Client: How can a binder grip a helical surface where small nonpolar patches lie right beside acidic side chains? The target is the IprA winged helix-turn-helix domain-containing protein from Serratia.

Target sequence: MDYQIMAAEITLTPLKKNAPALFTQDDKPTEHILALQHALTPFGKKCSFPAGKKIRLFHNGIRHWFLLQSGEMSACRDSDGLKIANFREPSLAGIAETFYPKELLFFLAESPVELLMYQESDVLETLARENLWQSLVYIQAYIIQTLSIRDKLLSGNDTYEIVCNHLHMLMNEKEAFRLSTTVPRYIQQRTQLSRSGIMKILSDLRKGDYITIEKGILYAVNRLPKRY

Starting nanobody, numbered sequentially along the chain: QVQLVESGGGLVQAGASLRLSCAASGSISSVRIYSTGWYRQAPGKQRELVAAIYPRIGIINYADSVKGRFTISRDRAKNMVYLQMNSLKPEDTAVYYCNFVYLSRGEIEESWGQGTQVTVSS

Computed backbone of the complex, before any changes:
Amino acid sequence: MDYQIMAAEITLTPLKKNAPALFTQDDKPTEHILALQHALTPFGKKCSFPAGKKIRLFHNGIRHWFLLQSGEMSACRDSDGLKIANFREPSLAGIAETFYPKELLFFLAESPVELLMYQESDVLETLARENLWQSLVYIQAYIIQTLSIRDKLLSGNDTYEIVCNHLHMLMNEKEAFRLSTTVPRYIQQRTQLSRSGIMKILSDLRKGDYITIEKGILYAVNRLPKRY
Amino acid sequence: QVQLVESGGGLVQAGASLRLSCAASGSISSVRIYSTGWYRQAPGKQRELVAAIYPRIGIINYADSVKGRFTISRDRAKNMVYLQMNSLKPEDTAVYYCNFVYLSRGEIEESWGQGTQVTVSS
């Protein structure tokens, strides 16, 4: 056994207990998504939708995948419309639904979007022909970990912590999207917190100059206190 | 910003070979390269992928029309990308473009070269 190679393969990243565990664009498996998109070039149907359009993967007896080429989207729970993930280009949807067919989500255009739509049979044939199953595993693992981070940001946290986590999330959004929503609306759409509870915390943080909000729009988040 | 300059195009007979080169410069060492590759555009057609390398994941893609005839390669030290084109056909006639897709300052960016003409006579 080569201890030098084994030691280099076992690298532990320190856990930041006091900071939100947010994915950045560098964590996204963009290379895998692009490789899949290029292999699927013969099949994709280009579709454009305005902001507010709801998109479902199953319709007319056919299951579809899509690749987001431009714009912002949310994944929403079918039961109540709660937004459980936001994503921007490039992003792929349809994997879980093809392999475990339950219609648990719909997708919502947050901005004008451009998609490539694929029938699932064309995707499955391409994955097999081009042997892109490993790329699919990386993409799906990223999606799973994104949802796990969301669960961590909500579970076991008090209202103050949940609001602070969502302030950091909103600052990580593209500027155009951040400027298109108010902070209370953003948080209410993604949590089950009351508006009054949210507004009280935002007011306190604003008075302390920990955040800058003008007409409901978030412009800055400074170092937030652990407790207020 | 990454800048790209292609070279190596020309007029050749069917069955001949050409090697295209793409020199990358600018902030190439400070960005994460997602993919690098070659596209082509024939008159009246859409630009199409010819070959791509995804260096961090070890995948190389080729268009079906060029598999077995074309080889993409990369010299990381010289920041060069090559396309070796063998057994050229008149259907390969197009302007060939070098392309890089990369992450810079948290945003996905794309750079294209000016293009180099390849003409294959029958």
């Amino acid at each position: 056994m080569d201890y030098q190679i084994m030691a280099a393969e076992i690298t532990l990243t320190p856990l930041k207990k006091n900071a939100p565990a947010l994915f950045t664009q560098d964590d996204k498996p963009t290379e895998h998504i692009l490789a899949l998109q290029h292999a699927l070039t013969p099949f994709g149907k280009k579709c454009s939708f305005p902001a507010g359009k709801k998109i479902r993967l199953f319709h007319n007896g056919i299951r579809h995948w899509f690749l987001l080429q431009s714009g912002e989207m949310s994944a929403c729970r079918d039961s109540d419309g709660l937004k459980i993930a936001n994503f921007r280009e490039p992003s792929l949807a349809g994997i879980a639904e093809t392999f475990y067919p339950k219609e648990l989500l719909f997708f919502l255009a947050e901005s004008p979007v451009e998609l490539l739509m694929y029938q699932e049979s064309d995707v499955l044939e391409t994955l097999a022909r081009e042997n892109l199953w490993q790329s699919l595993v990386y993409i799906q693992a990223y999606i799973i970990q994104t949802l796990s981070i969301r669960d961590k940001l909500l579970s076991g946290n008090d209202t103050y912590e949940i609001v602070c986590n969502h302030l950091h999330m909103l600052m990580n959004e593209k500027e155009a999207f951040r400027l298109s929503t108010t902070v209370p609306r953003y948080i209410q759409q993604r949590t089950q917190l009351s508006r009054s509870g949210i507004m009280k915390i935002l007011s306190d943080l604003r008075k302390g100059d920990y955040i800058t909000i003008e007409k409901g729009i978030l412009y800055a988040v400074n170092r937030l206190p652990k407790r207020y | 910003q990454v800048q790209l300059v292609e070279s190596g195009g020309g007029l050749v007979q069917a069955g001949a070979s050409l090697r295209l080169s793409c020199a990358a410069s600018g902030s190439i060492s400070s960005v994460r390269i997602y993919s690098t590759g070659w596209y082509r555009q024939a008159p009246g057609k859409q630009r199409e992928l010819v070959a791509a390398i995804y260096p961090r994941i070890g995948i190389i893609n080729y268009a079906d029309s060029v598999k077995g005839r074309f080889t993409i390669s990369r010299d990381r030290a010289k920041n060069m990308v090559y396309l070796q084109m063998n057994s050229l056909k008149p259907e390969d006639t197009a302007v060939y473009y070098c392309n890089f897709v990369y992450l810079s300052r948290g945003e996905i960016e794309e750079s294209w070269g000016q293009g180099t003409q390849v003409t294959v006579s029958s």

Consultant: It has to cover the nonpolar surface while leaving the charges a partner or access to water. The structures and outcomes here are all model predictions, so experiments might show something different.

Client: What do Y34L in CDR1 and Y54R in CDR2 do together?

Consultant: They are predicted to weaken binding. Binder Y34 rests against target T30 and E31, while Y54 covers target L34, A35 and H38 and hydrogen-bonds to H38. The variant has no reliable pose. Arginine may suit that largely nonpolar patch poorly, but the two effects can't be separated here.

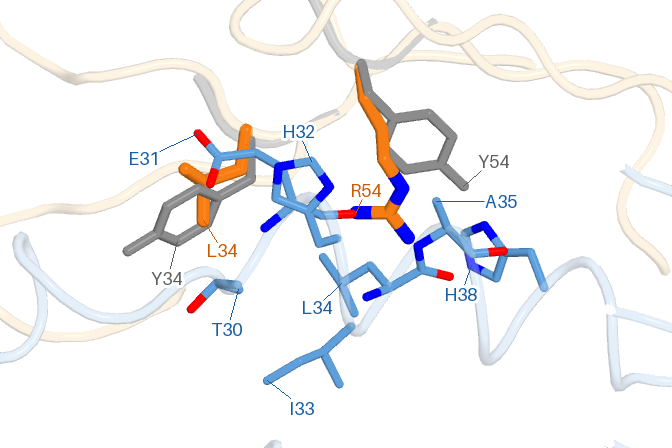
Y54R and Y34L overlaid on the earlier pose near target T30, E31, L34, A35 and H38, with old side chains gray, new ones orange and target residues blue. The close-ups each come from a single predicted structure, whose polar contacts are dashed; only those that persist from model to model count as bonds in the text.

Client: And R32A in CDR1 with Y54F?

Consultant: Predicted binding is about unchanged, so the baseline stays. Alanine gives up R32's salt bridges to target D26 and E31 and its hydrogen bond to the D26 backbone. F54 keeps tyrosine's packing and adds E31, without the hydrogen bond. As the pose shifts, binder R56 pairs with D26, perhaps compensating.

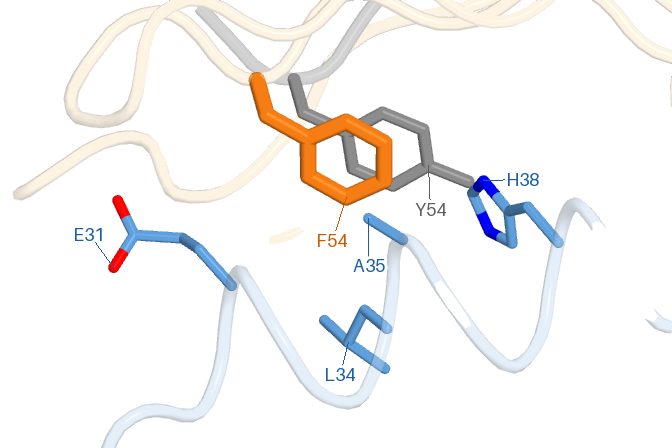
Y54F with target E31, L34, A35 and H38.

Client: What about Y54N with I108H in CDR3?

Consultant: This pair is predicted to destabilize the complex greatly, and no dependable pose emerges. Y54's ring is gone, as is I108's packing against target Q25 and P90. Both replacements are more polar, so lost nonpolar contact is a plausible cause.

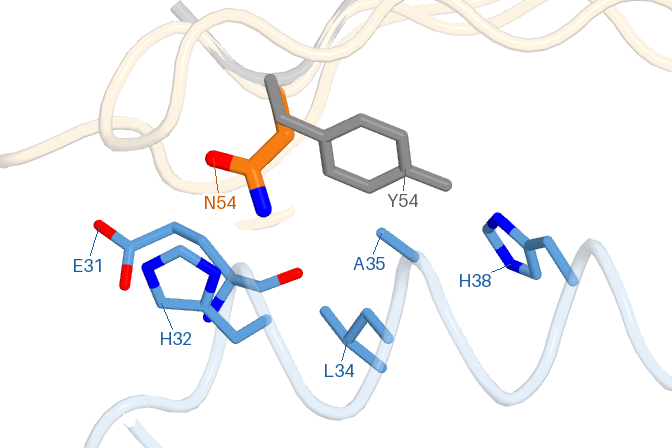
Y54N overlaid on the earlier pose, with target E31, H32, L34, A35 and H38.

Client: How does Y54F fare with N61S, also in CDR2?

Consultant: The variant is predicted to strengthen binding and becomes the baseline. F54 still covers target L34, A35 and H38, while serine drops N61's hydrogen bond to the A35 backbone. The pose moves, bringing binder Y34 onto target L34 but breaking binder Y39's hydrogen bond to H38. Those hydrogen bonds appear dispensable, though the contacts don't clearly explain the gain.

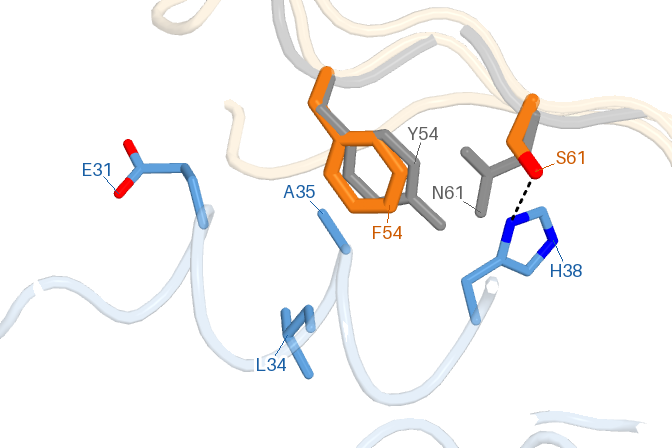
Y54F and N61S, with the old binder overlaid on the new pose, near target E31, L34, A35 and H38.

Client: What happens with R56I in CDR2 and L103F in CDR3?

Consultant: Binding is predicted to weaken sharply. In the baseline, R56 forms a salt bridge with target E31 and L103 lies against target Q25 and D26. The variant has no trustworthy pose; the missing charge or the bulkier ring could be responsible.

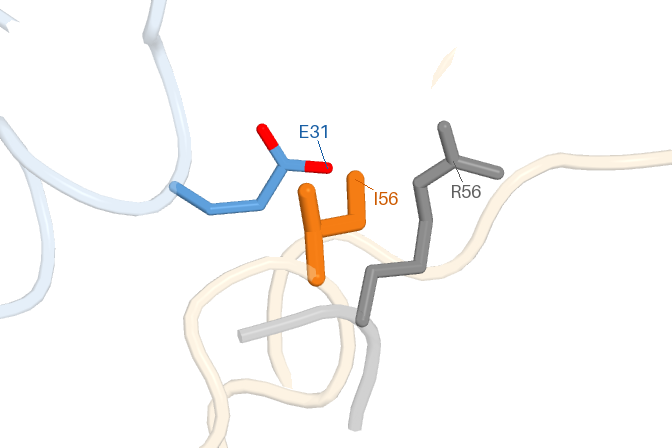
R56I overlaid on the earlier pose, with target E31.

Client: And Y34L alone?

Consultant: It is predicted to stabilize the complex, and is carried forward. Leucine touches the same target residues as tyrosine: T30, E31 and L34. Binder R32 gains a hydrogen bond to the target K28 backbone, G106's backbone bonds to target R88, and F54 reaches E31, although R56 loses its salt bridge. The smaller side chain may let its neighbors settle closer. This also points to Y54R as the liability in the earlier pair.

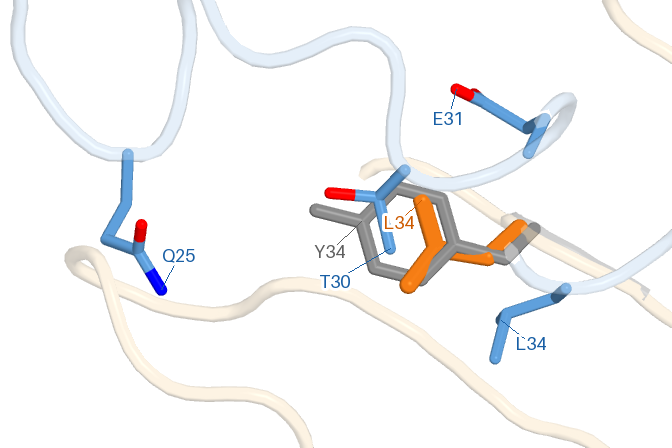
Y34L with target Q25, T30, E31 and L34.

Client: What does I57D in CDR2 do?

Consultant: It is predicted to weaken binding severely. Binder I57 sits against target E31 and H32; with aspartate, no credible pose remains. It probably sacrifices nonpolar contact, and it also puts a negative charge beside E31.

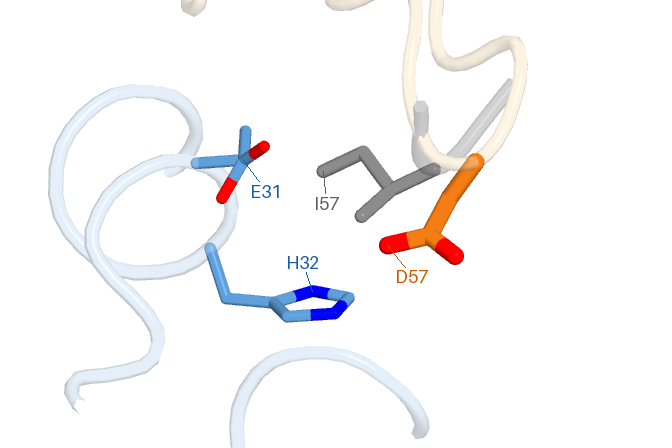
I57D with target E31 and H32.

Client: How about R56H with I108N?

Consultant: The complex is predicted to be strongly destabilized. R56 only grazes target E31, and histidine merely brushes E31 and T11. I108's packing on target P90 gives way to faint contacts around Q25, T30, E89 and P90. In the shifted pose, binder R32 loses both backbone hydrogen bonds, which may account for some of the cost.

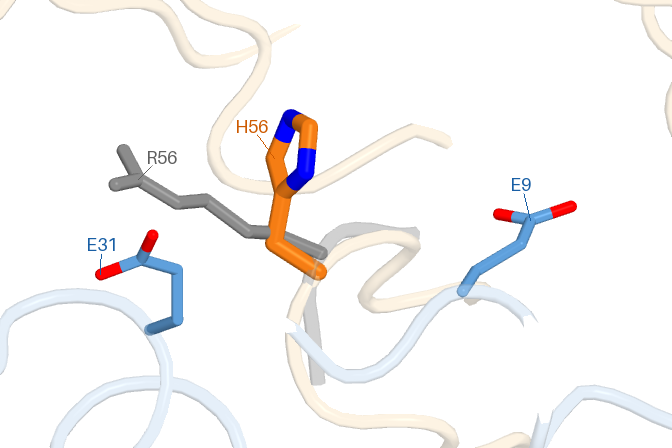
R56H, with the old binder overlaid on the new pose, near target E9 and E31.

Client: And I57S with I59N, both in CDR2?

Consultant: Together they are predicted to weaken binding greatly, leaving no reliable pose. I57 lies against target E31 and H32, whereas I59 only skims target L132 and S135. That makes position 57 the likelier culprit, though both positions become polar.

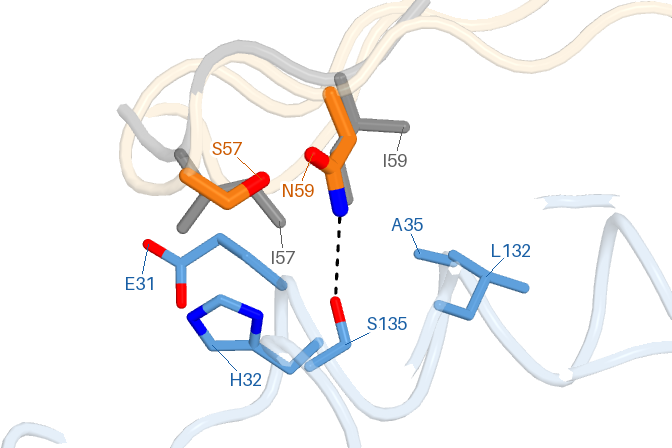
I59N and I57S with target E31, H32, A35, L132 and S135.

Client: What about I57R?

Consultant: Arginine is predicted to destabilize the complex severely. It could in principle pair with target E31, yet isoleucine's fit against E31 and H32 gives way to no convincing pose. Since both charges fare badly, the position seems to need compact nonpolar packing.

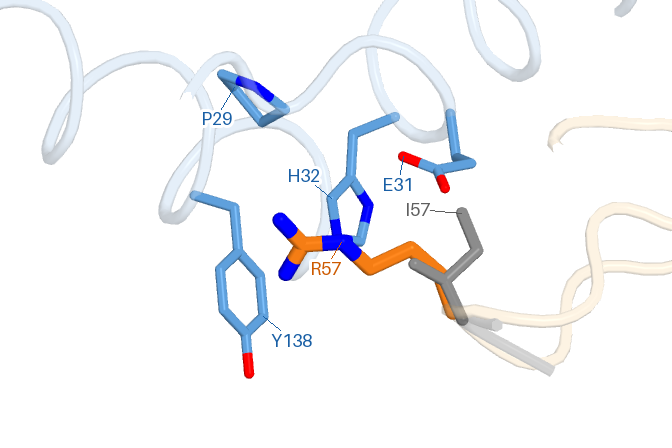
I57R overlaid on the earlier pose, with target P29, E31, H32 and Y138.

Client: What follows from L34D in the binder's CDR1?

Consultant: Binding is predicted to weaken drastically. Leucine nestles against target T30, E31 and L34, while the aspartate variant has no dependable pose. Burying a carboxylate next to E31 is likely costly.

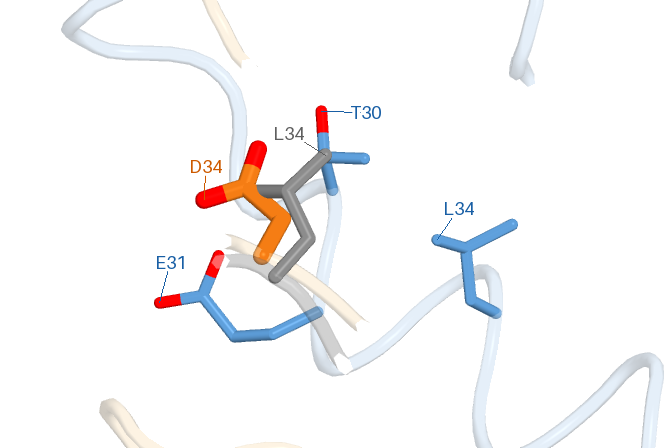
Binder L34D with target T30, E31 and L34.

Client: And F54L with V101L in CDR3?

Consultant: This pair is predicted to strengthen binding, giving a new baseline. L54 keeps target E31, L34 and A35 but lets go of H38. V101 hardly reaches target L34, whereas the longer L101 packs against it. The pose shifts, and binder L34 loses its contact with that leucine. The nonpolar patch may be better filled, but neither substitution can take sole credit.

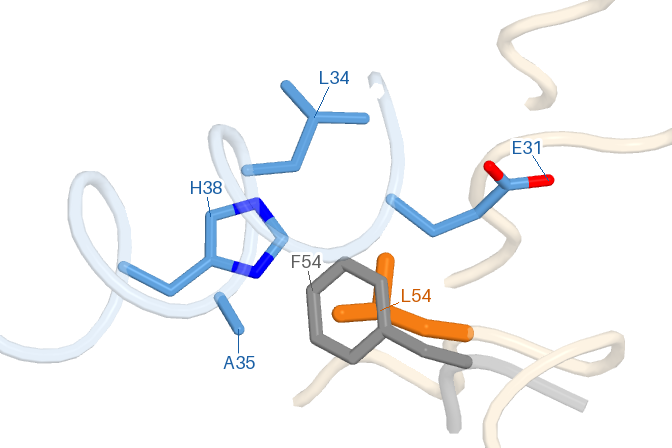
F54L with target E31, L34, A35 and H38.

Client: How does S35R in CDR1 fare with L103V?

Consultant: The variant is predicted to destabilize the complex greatly, with no trustworthy pose. Binder S35 lies just within reach of target L34 and H38, where arginine may be too large. Valine may also fall short of L103's contacts with target Q25 and D26.

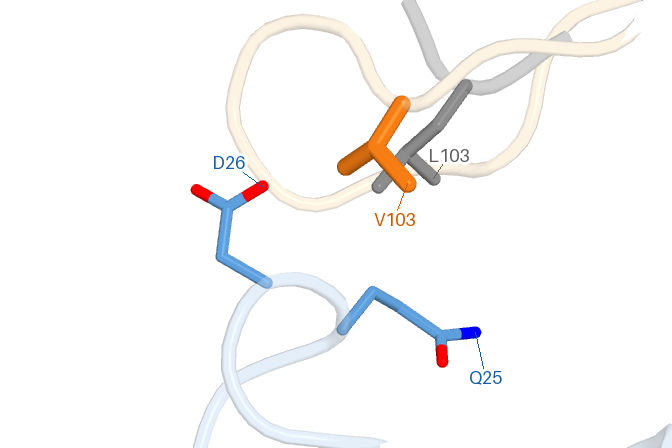
L103V with target Q25 and D26.

Client: What does R32H do?

Consultant: It is predicted to weaken binding substantially. R32 hydrogen-bonds to the target D26 and K28 backbones and forms a salt bridge with E31. Histidine keeps only a hydrogen bond to E31, and binder L54 and R56 stop packing there. Arginine's reach and charge seem valuable in this baseline; R32A may have been tolerated earlier because R56 stepped in and Y54F came with it.

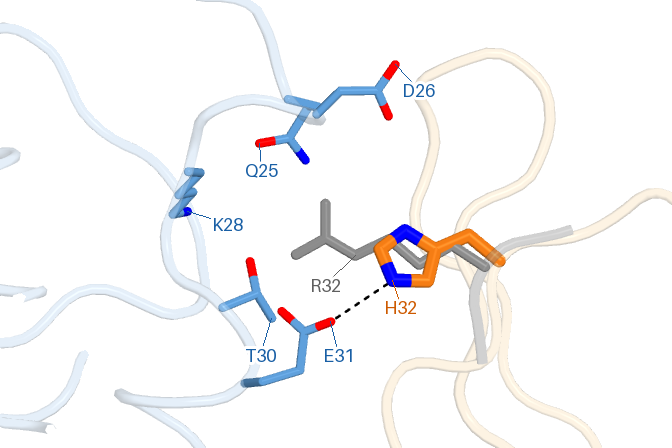
R32H with target Q25, D26, K28, T30 and E31.

Client: Which design is best overall?

Consultant: The one carrying Y34L, Y54L, N61S and V101L. It is predicted to bind far more strongly than the start, with a confidently modelled interface.

Final sequence: QVQLVESGGGLVQAGASLRLSCAASGSISSVRILSTGWYRQAPGKQRELVAAILPRIGIISYADSVKGRFTISRDRAKNMVYLQMNSLKPEDTAVYYCNFLYLSRGEIEESWGQGTQVTVSS

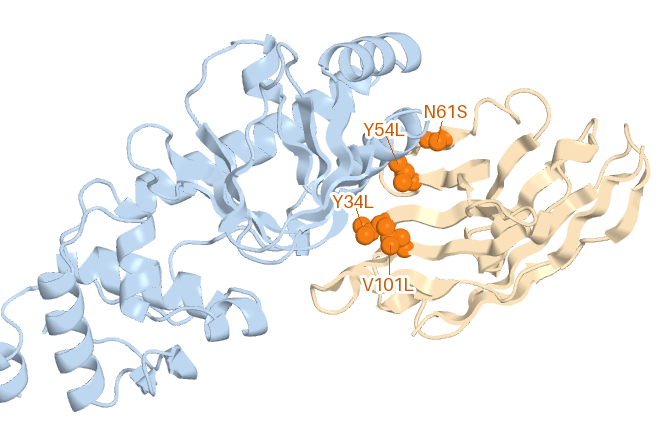
The final complex, target pale blue and binder pale orange, with side chains that differ from the start as orange spheres.

Client: So what does this target want from a binder?

Consultant: The predictions favor aliphatic side chains along the target helix from T30 to A35: leucine at binder 34, 54 and 101, and isoleucine at 57. Around that core they favor R32 reaching E31 and the D26 and K28 backbones, L103 against Q25 and D26, and framework K67 paired with E130. Framework L49 and the small S61 cover H38 without hydrogen bonds. R56 and I108 look worth keeping, though they were only changed in pairs. The predictions argue against aspartate at 34, either charge at 57 and, less certainly, arginine or asparagine at 54. Even beside the target's acidic residues, the core appears to prefer nonpolar fit to added charge.